Reshaping a minibinder against a polyketide cyclase

The starting design is a 63-residue minibinder with three helices: MKLTEEQKKKLKKRLKKVVKELMKEFGLDEDDEDDREFAEGIYFLLYAIMMLNEEVYEAFFKQ

Its target is a polyketide cyclase from Actinomycetes, possibly one domain of the full protein: MRRSEVSTSALGPVPVAEAWERYADPSRWADWAPHLRRVELDGVPAGGSSRLHAGMSGRVHGRLGLAVDFVVDAVDEPARTWSWTVRLVRPVPGPFRLDLHHTLVEVPDDTGTSTVAGLVLRGPAPVVLAYRPVARWALRRLVS

Modelled complex:
């Protein structure tokens, strides 16, 4: 299966530091990305939280009976970038892996500053092409 | 391809219904371009997953 790399981004008025905290706290992911119903972190009791860090792993329970397992590959808080890998586990383990690289960049605008949330997706072409608009929709919510 | 034409037709019909219910749940507007693209993305993502792995198709229709 051929792997492809695609990217997307969204611009919005949320300050870059707040947008970063929305990424850095997985318990908040469902607030801006409602297609991710809840996040379960390995080694953290249900209902608990942990700050995003390299080596963190868990399970994202999505809508429609889907779930993925994930591992956080890298986090750079000063640069406001992070990367993770996800694999389908429910309804059955899938044959694909999706690699995601997130960036946040502060940009000037007419009223002060805004944030561009960027995402690079790498994986099977049908999956990344279909997920790109889903991801962009969520990124708009992250920075809005 | 492992899915028959009948199975593909059944899948497409079911996915259209699923996406319609999802749009209602999230309060999405069909007249909004971004909401339409989100809904289309979900549809094609689910379709791709099931075409890539027929076990996913079978599990989906067992519910």
């Amino acid at each position: 299966m051929r792997r492809s790399e695609v990217s997307t981004s969204a611009l919005g008025p949320v300050p870059v530091a707040e947008a970063w905290e929305r990424y850095a706290d997985p318990s908040r992911w469902a607030d801006w990305a409602p297609h991710l119903r809840r996040v379960e972190l390995d080694g953290v009791p249900a209902g608990g939280s942990s700050r995003l860090h390299a080596g963190m792993s868990g399970r994202v329970h999505g809508r429609l009976g889907l779930a993925v397992d994930f591992v956080v590959d890298a986090v750079d808080e000063p640069a406001r970038t992070w990367s993770w890998t996800v694999r389908l586990v429910r309804p059955v383990p899938g044959p694909f892996r999706l690699d995601l690289h997130h960036t946040l960049v502060e940009v000037p605008d007419d009223t002060g500053t805004s944030t561009v949330a960027g995402l690079v997706l790498r994986g099977p072409a049908p999956v990344v092409l279909a997920y790109r608009p889903v991801a962009r929709w969520a990124l708009r919510r992250l920075v809005s | 391809m492992k899915l028959t034409e009948e199975q593909k037709k059944k899948l497409k019909k079911r996915l259209k219904k699923v996406v319609k219910e999802l749009m209602k749940e999230f309060g999405l507007d069909e007249d909004d371009e971004d909401d339409r693209e989100f809904a289309e993305g979900i549809y094609f993502l689910l379709y791709a997953i099931m075409m890539l792995n027929e076990e996913v198709y079978e599990a989906f229709f067992k519910q």

The binder's second helix lies along the target's helical residues from P126 to R140. Its first helix meets the target's R63 and L64, and its third rests by the target loop carrying P91 and V92. All structures here, and all verdicts on whether binding rises, falls or holds, come from computation rather than measurement. Each trial alters the best design so far, the incumbent, and only a predicted gain replaces it.

1. What happens when F44N puts a small amide in place of a ring in helix 2? Binding is predicted to improve, and N44 is carried forward. The phenylalanine only grazes target A130, whereas asparagine settles against it, and binder D34 gains a salt bridge to target R136. The smaller side chain may let the helix seat better.

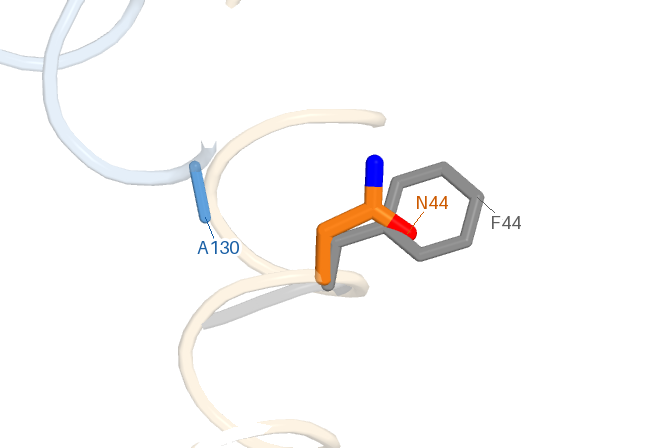
F44N beside target A130, with the old side chain gray, the new one orange and the target blue. The close-ups each come from a single predicted structure, whose polar contacts are dashed; the text goes by what most predictions agree on, which may be fewer bonds.

2. How does E55L, in helix 3, fare? It is a predicted loss. Glutamate and leucine alike only brush target V92, so the mutation probably gives up a well-solvated charge without burying the hydrophobic group that replaces it.

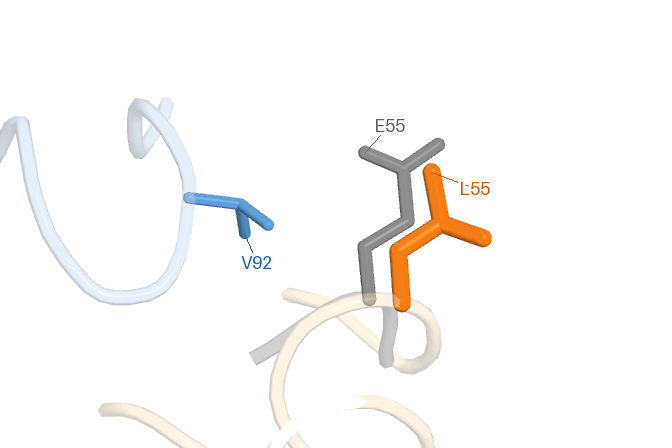
E55L beside target V92.

3. What does the longer, more flexible side chain of I42M do in helix 2? Predicted binding hardly moves, so I42 stays. Methionine keeps target V134 and also reaches target L64. Other contacts form elsewhere while binder A59 leaves target P91, and the rearrangement brings no net benefit.

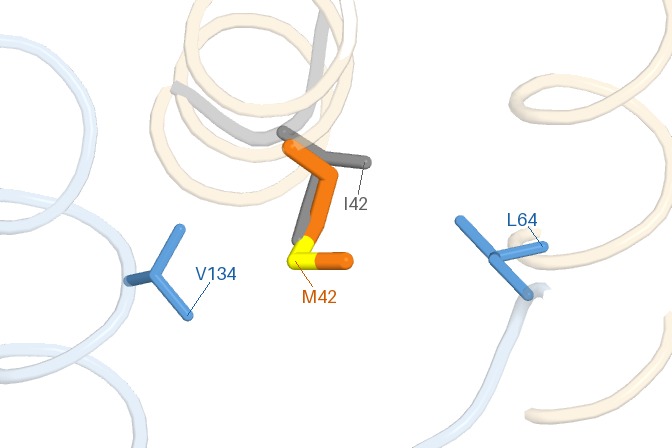
I42M with target L64 and V134.

4. What follows from shortening an acid in helix 1 with E25D? Binding is predicted to hold steady, and the incumbent stands. Aspartate loses the salt bridge that glutamate makes to target R63. That bridge may be worth little, as is common where water competes for both charges.

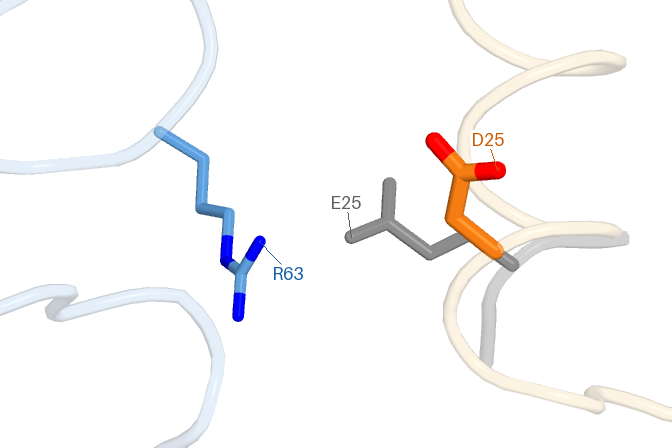
E25D near target R63.

5. And from lengthening an acid in helix 2 with D35E? This is predicted to impair binding. Aspartate forms a hydrogen bond with target W137, while glutamate merely lies against it, and new contacts elsewhere do not compensate. Since the charge is unchanged, the likely issue is where the carboxylate sits.

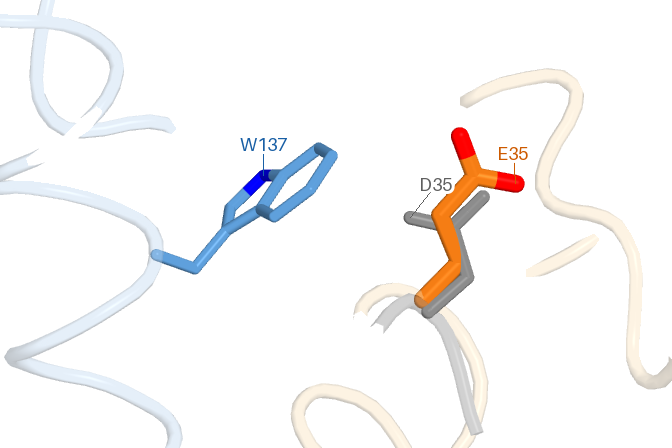
D35E beside target W137.

6. What if F26S, F38L, N53V and A59L arrive together? The predicted loss is large, and the binder can no longer be placed reliably. In the incumbent, F26 meets target P34, R63 and W137, and F38 meets target V134 and W137, while N53 and A59 sit by the target's P91 loop. Removing both rings is a plausible cause, but no one mutation can be blamed.

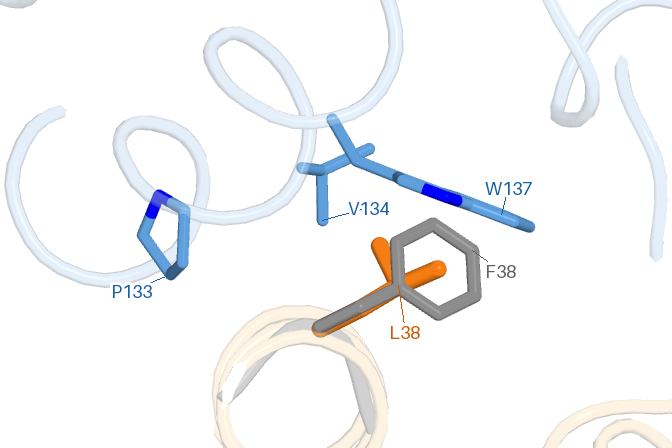
F38L with target P133, V134 and W137.

7. How does helix 3 respond to V56A? There is no appreciable predicted change, and valine remains. Its contacts with target P91 and V92 fade to a light touch with alanine, which suggests that this bit of hydrophobic packing contributes little.

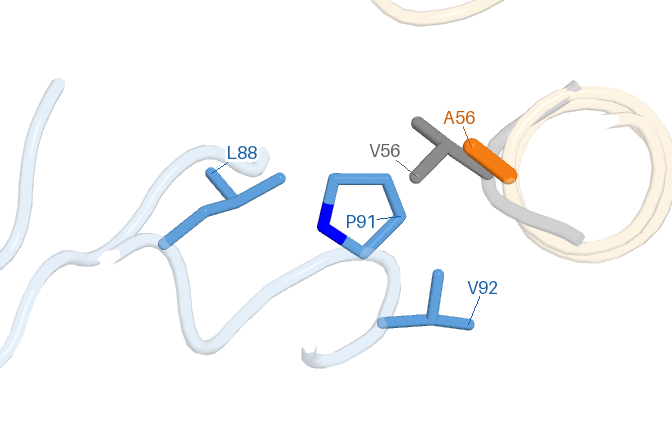
V56A with target L88, P91 and V92.

8. Where does the combination of L28N, I42M, N44L and L46I lead? It leads to a predicted loss. Binder L44 still meets target A130, I46 keeps target L64 and L66, and M42 adds target L64, but the polar N28 nearly lets go of target W137. Uncovering that tryptophan or giving up N44 could be responsible, and the trial does not separate the effects.

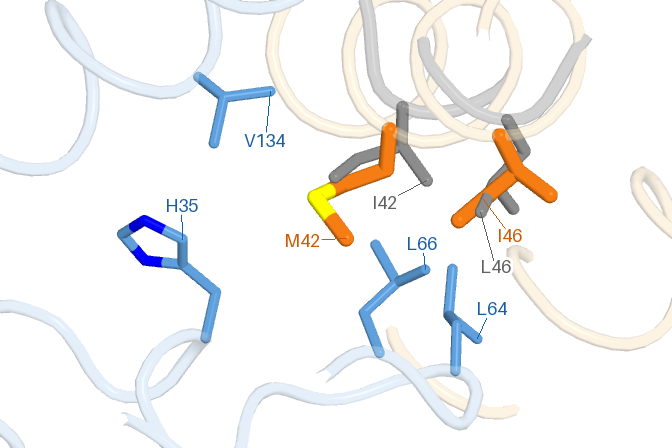
L46I and I42M with target H35, L64, L66 and V134.

9. What comes of D34T, E37I, E55F and V56Y? Binding is predicted to suffer greatly, and no dependable arrangement of the complex emerges. The first two mutations remove acids that pair with target R136 and, for D34, target R140 too. The others put large rings near target V92. Lost charge pairing and crowding are both possible explanations.

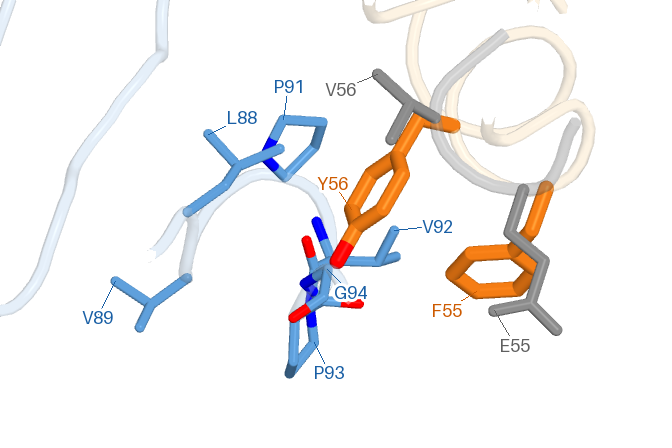
V56Y and E55F laid onto the earlier design's pose, near target P91, V92 and P93.

10. What does F38N, a swap of ring for amide in helix 2, do on its own? It brings a large predicted loss and leaves the binder's position uncertain. Phenylalanine rests against target V134 and W137, a nonpolar surface that a short polar group would cover poorly. The same swap helps at position 44, but there the ring makes little contact to begin with.

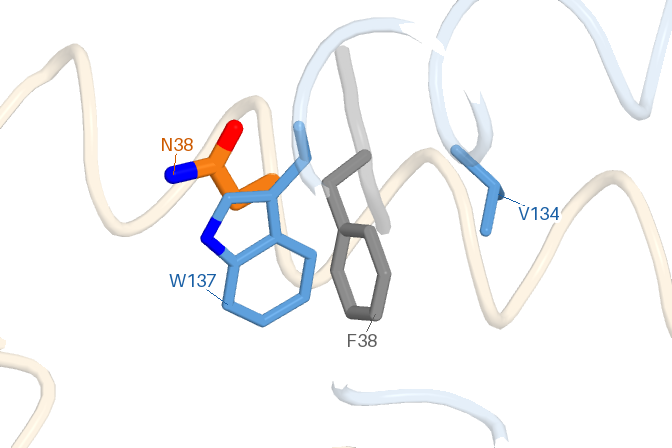
F38N with target V134 and W137.

11. What about A48K, farther along that helix? It is predicted to impair binding severely. Lysine still touches target P126, as alanine does, but target A130 now meets binder L45 instead of N44. A long, charged side chain may fit badly at this nonpolar spot and disturb the seating of the helix.

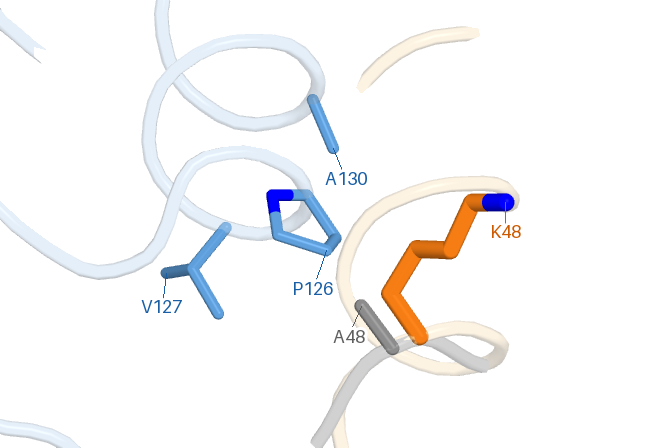
A48K with target P126, V127 and A130.

12. How do F26S, G41Y, E55F and Q63L behave as a set? The result is a heavy predicted loss, with no trustworthy placement on the target. Serine removes the ring lying on target P34, R63 and W137. Binder G41 sits close to target A130, P133 and V134, where tyrosine may not fit. Binder E55 and Q63 have little contact to lose, though their mutations cannot be excused on that basis.

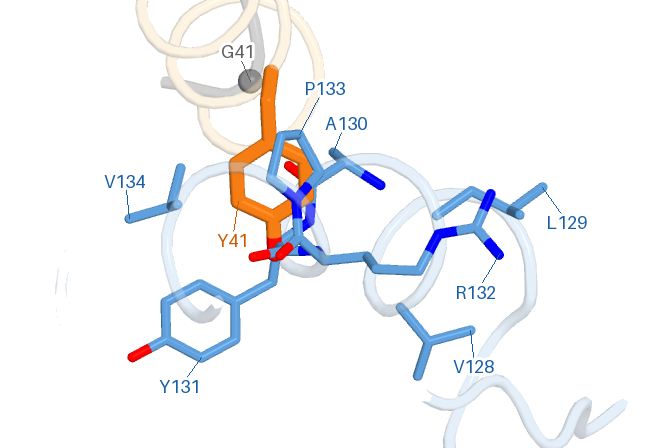
G41Y laid onto the earlier design's pose, near target A130, P133 and V134.

13. What is the effect of L45F in the middle of helix 2? It gives a predicted gain and joins the incumbent. Leucine contacts target V127, while phenylalanine spans both V127 and Y131. Binder F26, A48 and I49 also pick up target H35, V127 and F96 respectively, although binder L46 loses target L66. The broader ring probably fills this hydrophobic patch more completely.

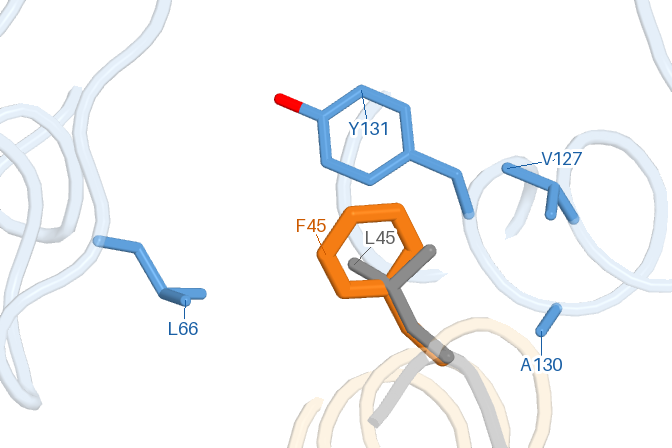
L45F with target L66, V127, A130 and Y131.

14. What do L22I, L28M, V56L and Q63E do together? They are predicted to impair binding greatly, and the bound geometry becomes unclear. The first three positions originally touch target R63, W137 and P91 respectively, and each stays hydrophobic, while the last gains a charge near target L64. The contacts do not explain so large a loss.

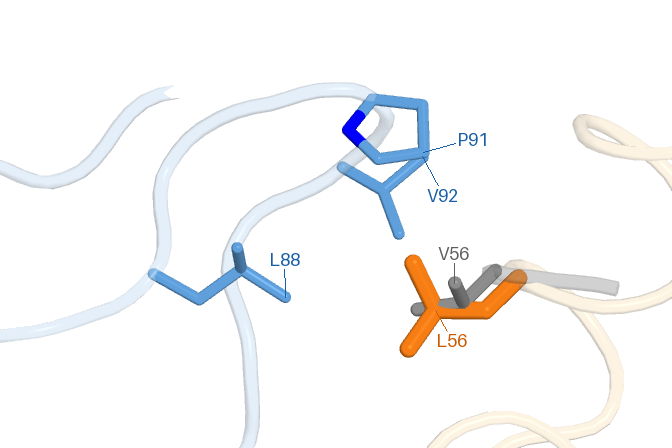
V56L with target L88, P91 and V92.

15. And what of I42M, L52I, E55N and V56A? Binding is predicted to improve, so all four are kept. Binder M42 retains target V134, I52 keeps target F96 and P124 but leaves M1, and N55 and A56 only skim the loop around target V92. Elsewhere, binder L22 gains target L64, and F45 and L46 gain target L66, while D34 loses its bridge to target R136. Better packing overall may be the reason, but no single mutation earns the credit.

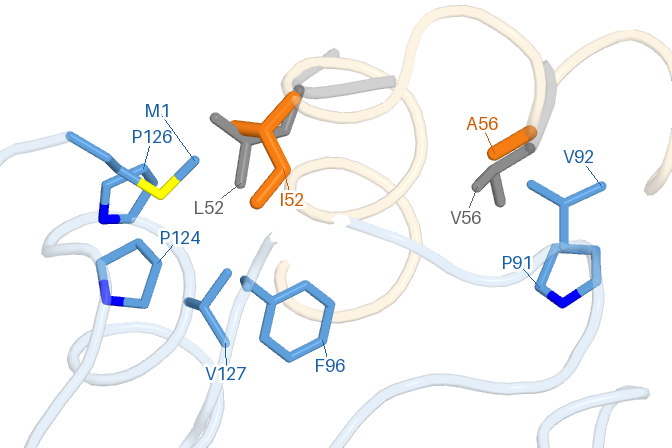
L52I and V56A with target M1, P91, V92, F96 and P124.

16. How does F26L play out in helix 1? Predicted binding is about the same, and F26 is retained. Leucine gives up target H35 but still covers target P34 and R63, so an aromatic ring does not seem essential here.

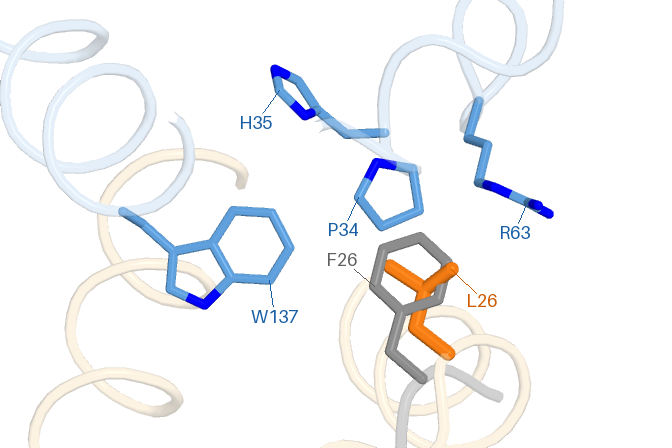
F26L with target P34, H35, R63 and W137.

17. What does reversing a charge with E5K do? It is neutral for predicted binding and is not adopted. Neither side chain at this helix 1 position makes lasting contact with the target, and both suit a helix surface exposed to water.

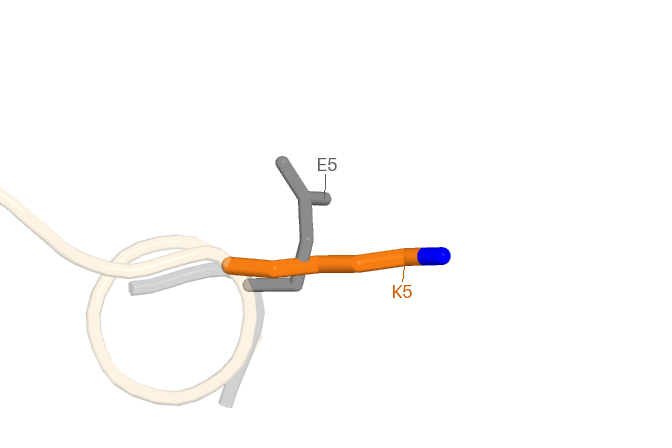
E5K, with no target residue close enough to be drawn.

18. What results from L22I, L28A, F38L and G41N? A steep predicted loss results, and how the binder would sit is unresolved. The set reshapes a side chain on target R63 and L64, shrinks two that meet target W137, and adds bulk close to target P133. Any of these might matter. F38L appears in trial 6 as well, but it is not isolated in either case.

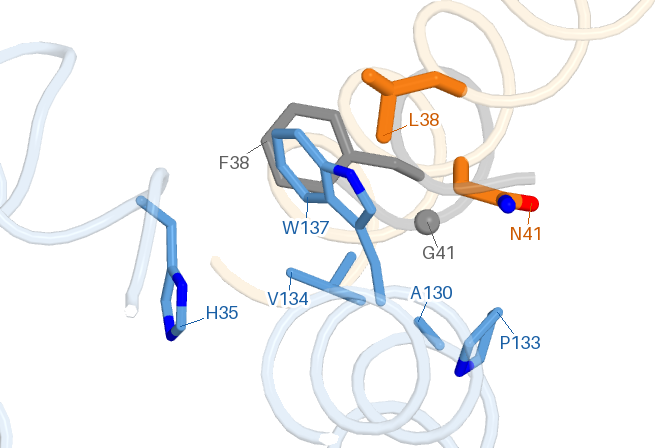
F38L and G41N with target H35, A130, P133, V134 and W137.

19. What happens with F26S alone? It is predicted to impair binding, and the incumbent stays. Serine loses target P34 and H35 and scarcely reaches R63. Elsewhere, binder E37 gains target P133 and binder I49 loses target L88. Since leucine is tolerated at position 26, the need appears to be for hydrophobic bulk.

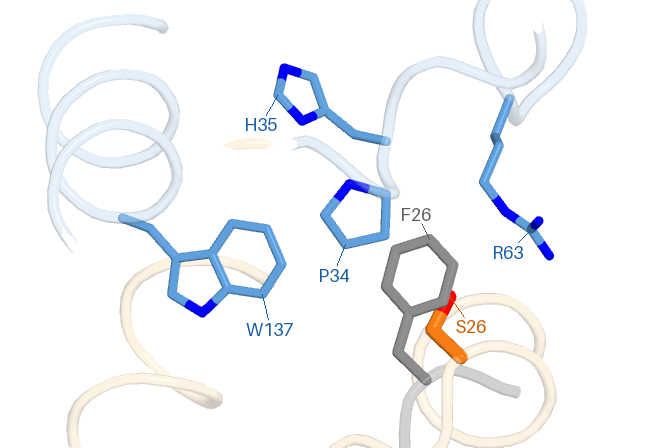
F26S with target P34, H35, R63 and W137.

The best design overall comes from trial 15 and carries I42M, F44N, L45F, L52I, E55N and V56A. It is predicted to bind far better than the start, with a confidently modelled interface: MKLTEEQKKKLKKRLKKVVKELMKEFGLDEDDEDDREFAEGMYNFLYAIMMINENAYEAFFKQ

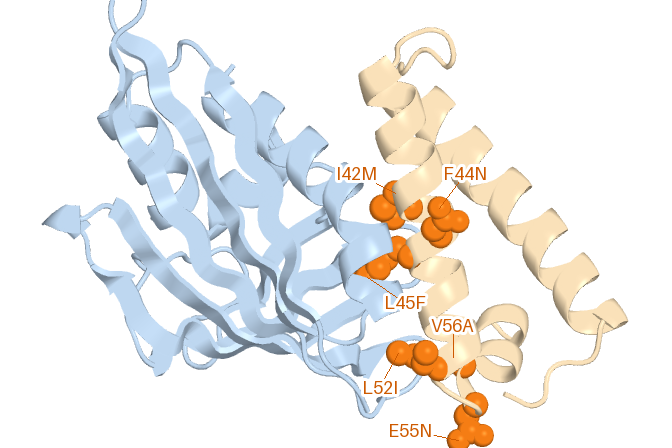
The whole final complex, with the target pale blue, the binder pale orange and the side chains that differ from the start as orange spheres.

What, then, does this target want from a binder? The predictions favor a largely hydrophobic face on helix 2, with phenylalanine at 38 against target V134 and W137, and another at 45 against target V127 and Y131. Binder M42, L46, I49 and I52 complete that face, and a sizeable nonpolar residue at 26 covers target P34 and R63. Among polar residues, they favor asparagine over phenylalanine at 44, and aspartate at 35 for its hydrogen bond to target W137. Binder L28, G41 and the acids at 34 and 37, which face target R140 and R136, look worth keeping, although that evidence comes only from combined mutations.

The predictions tolerate lysine at binder position 5, aspartate at 25 and alanine at 56. They argue against small polar residues at 26 or 38, a longer acid at 35, leucine at the lightly engaged position 55, and lysine in place of the compact alanine at 48.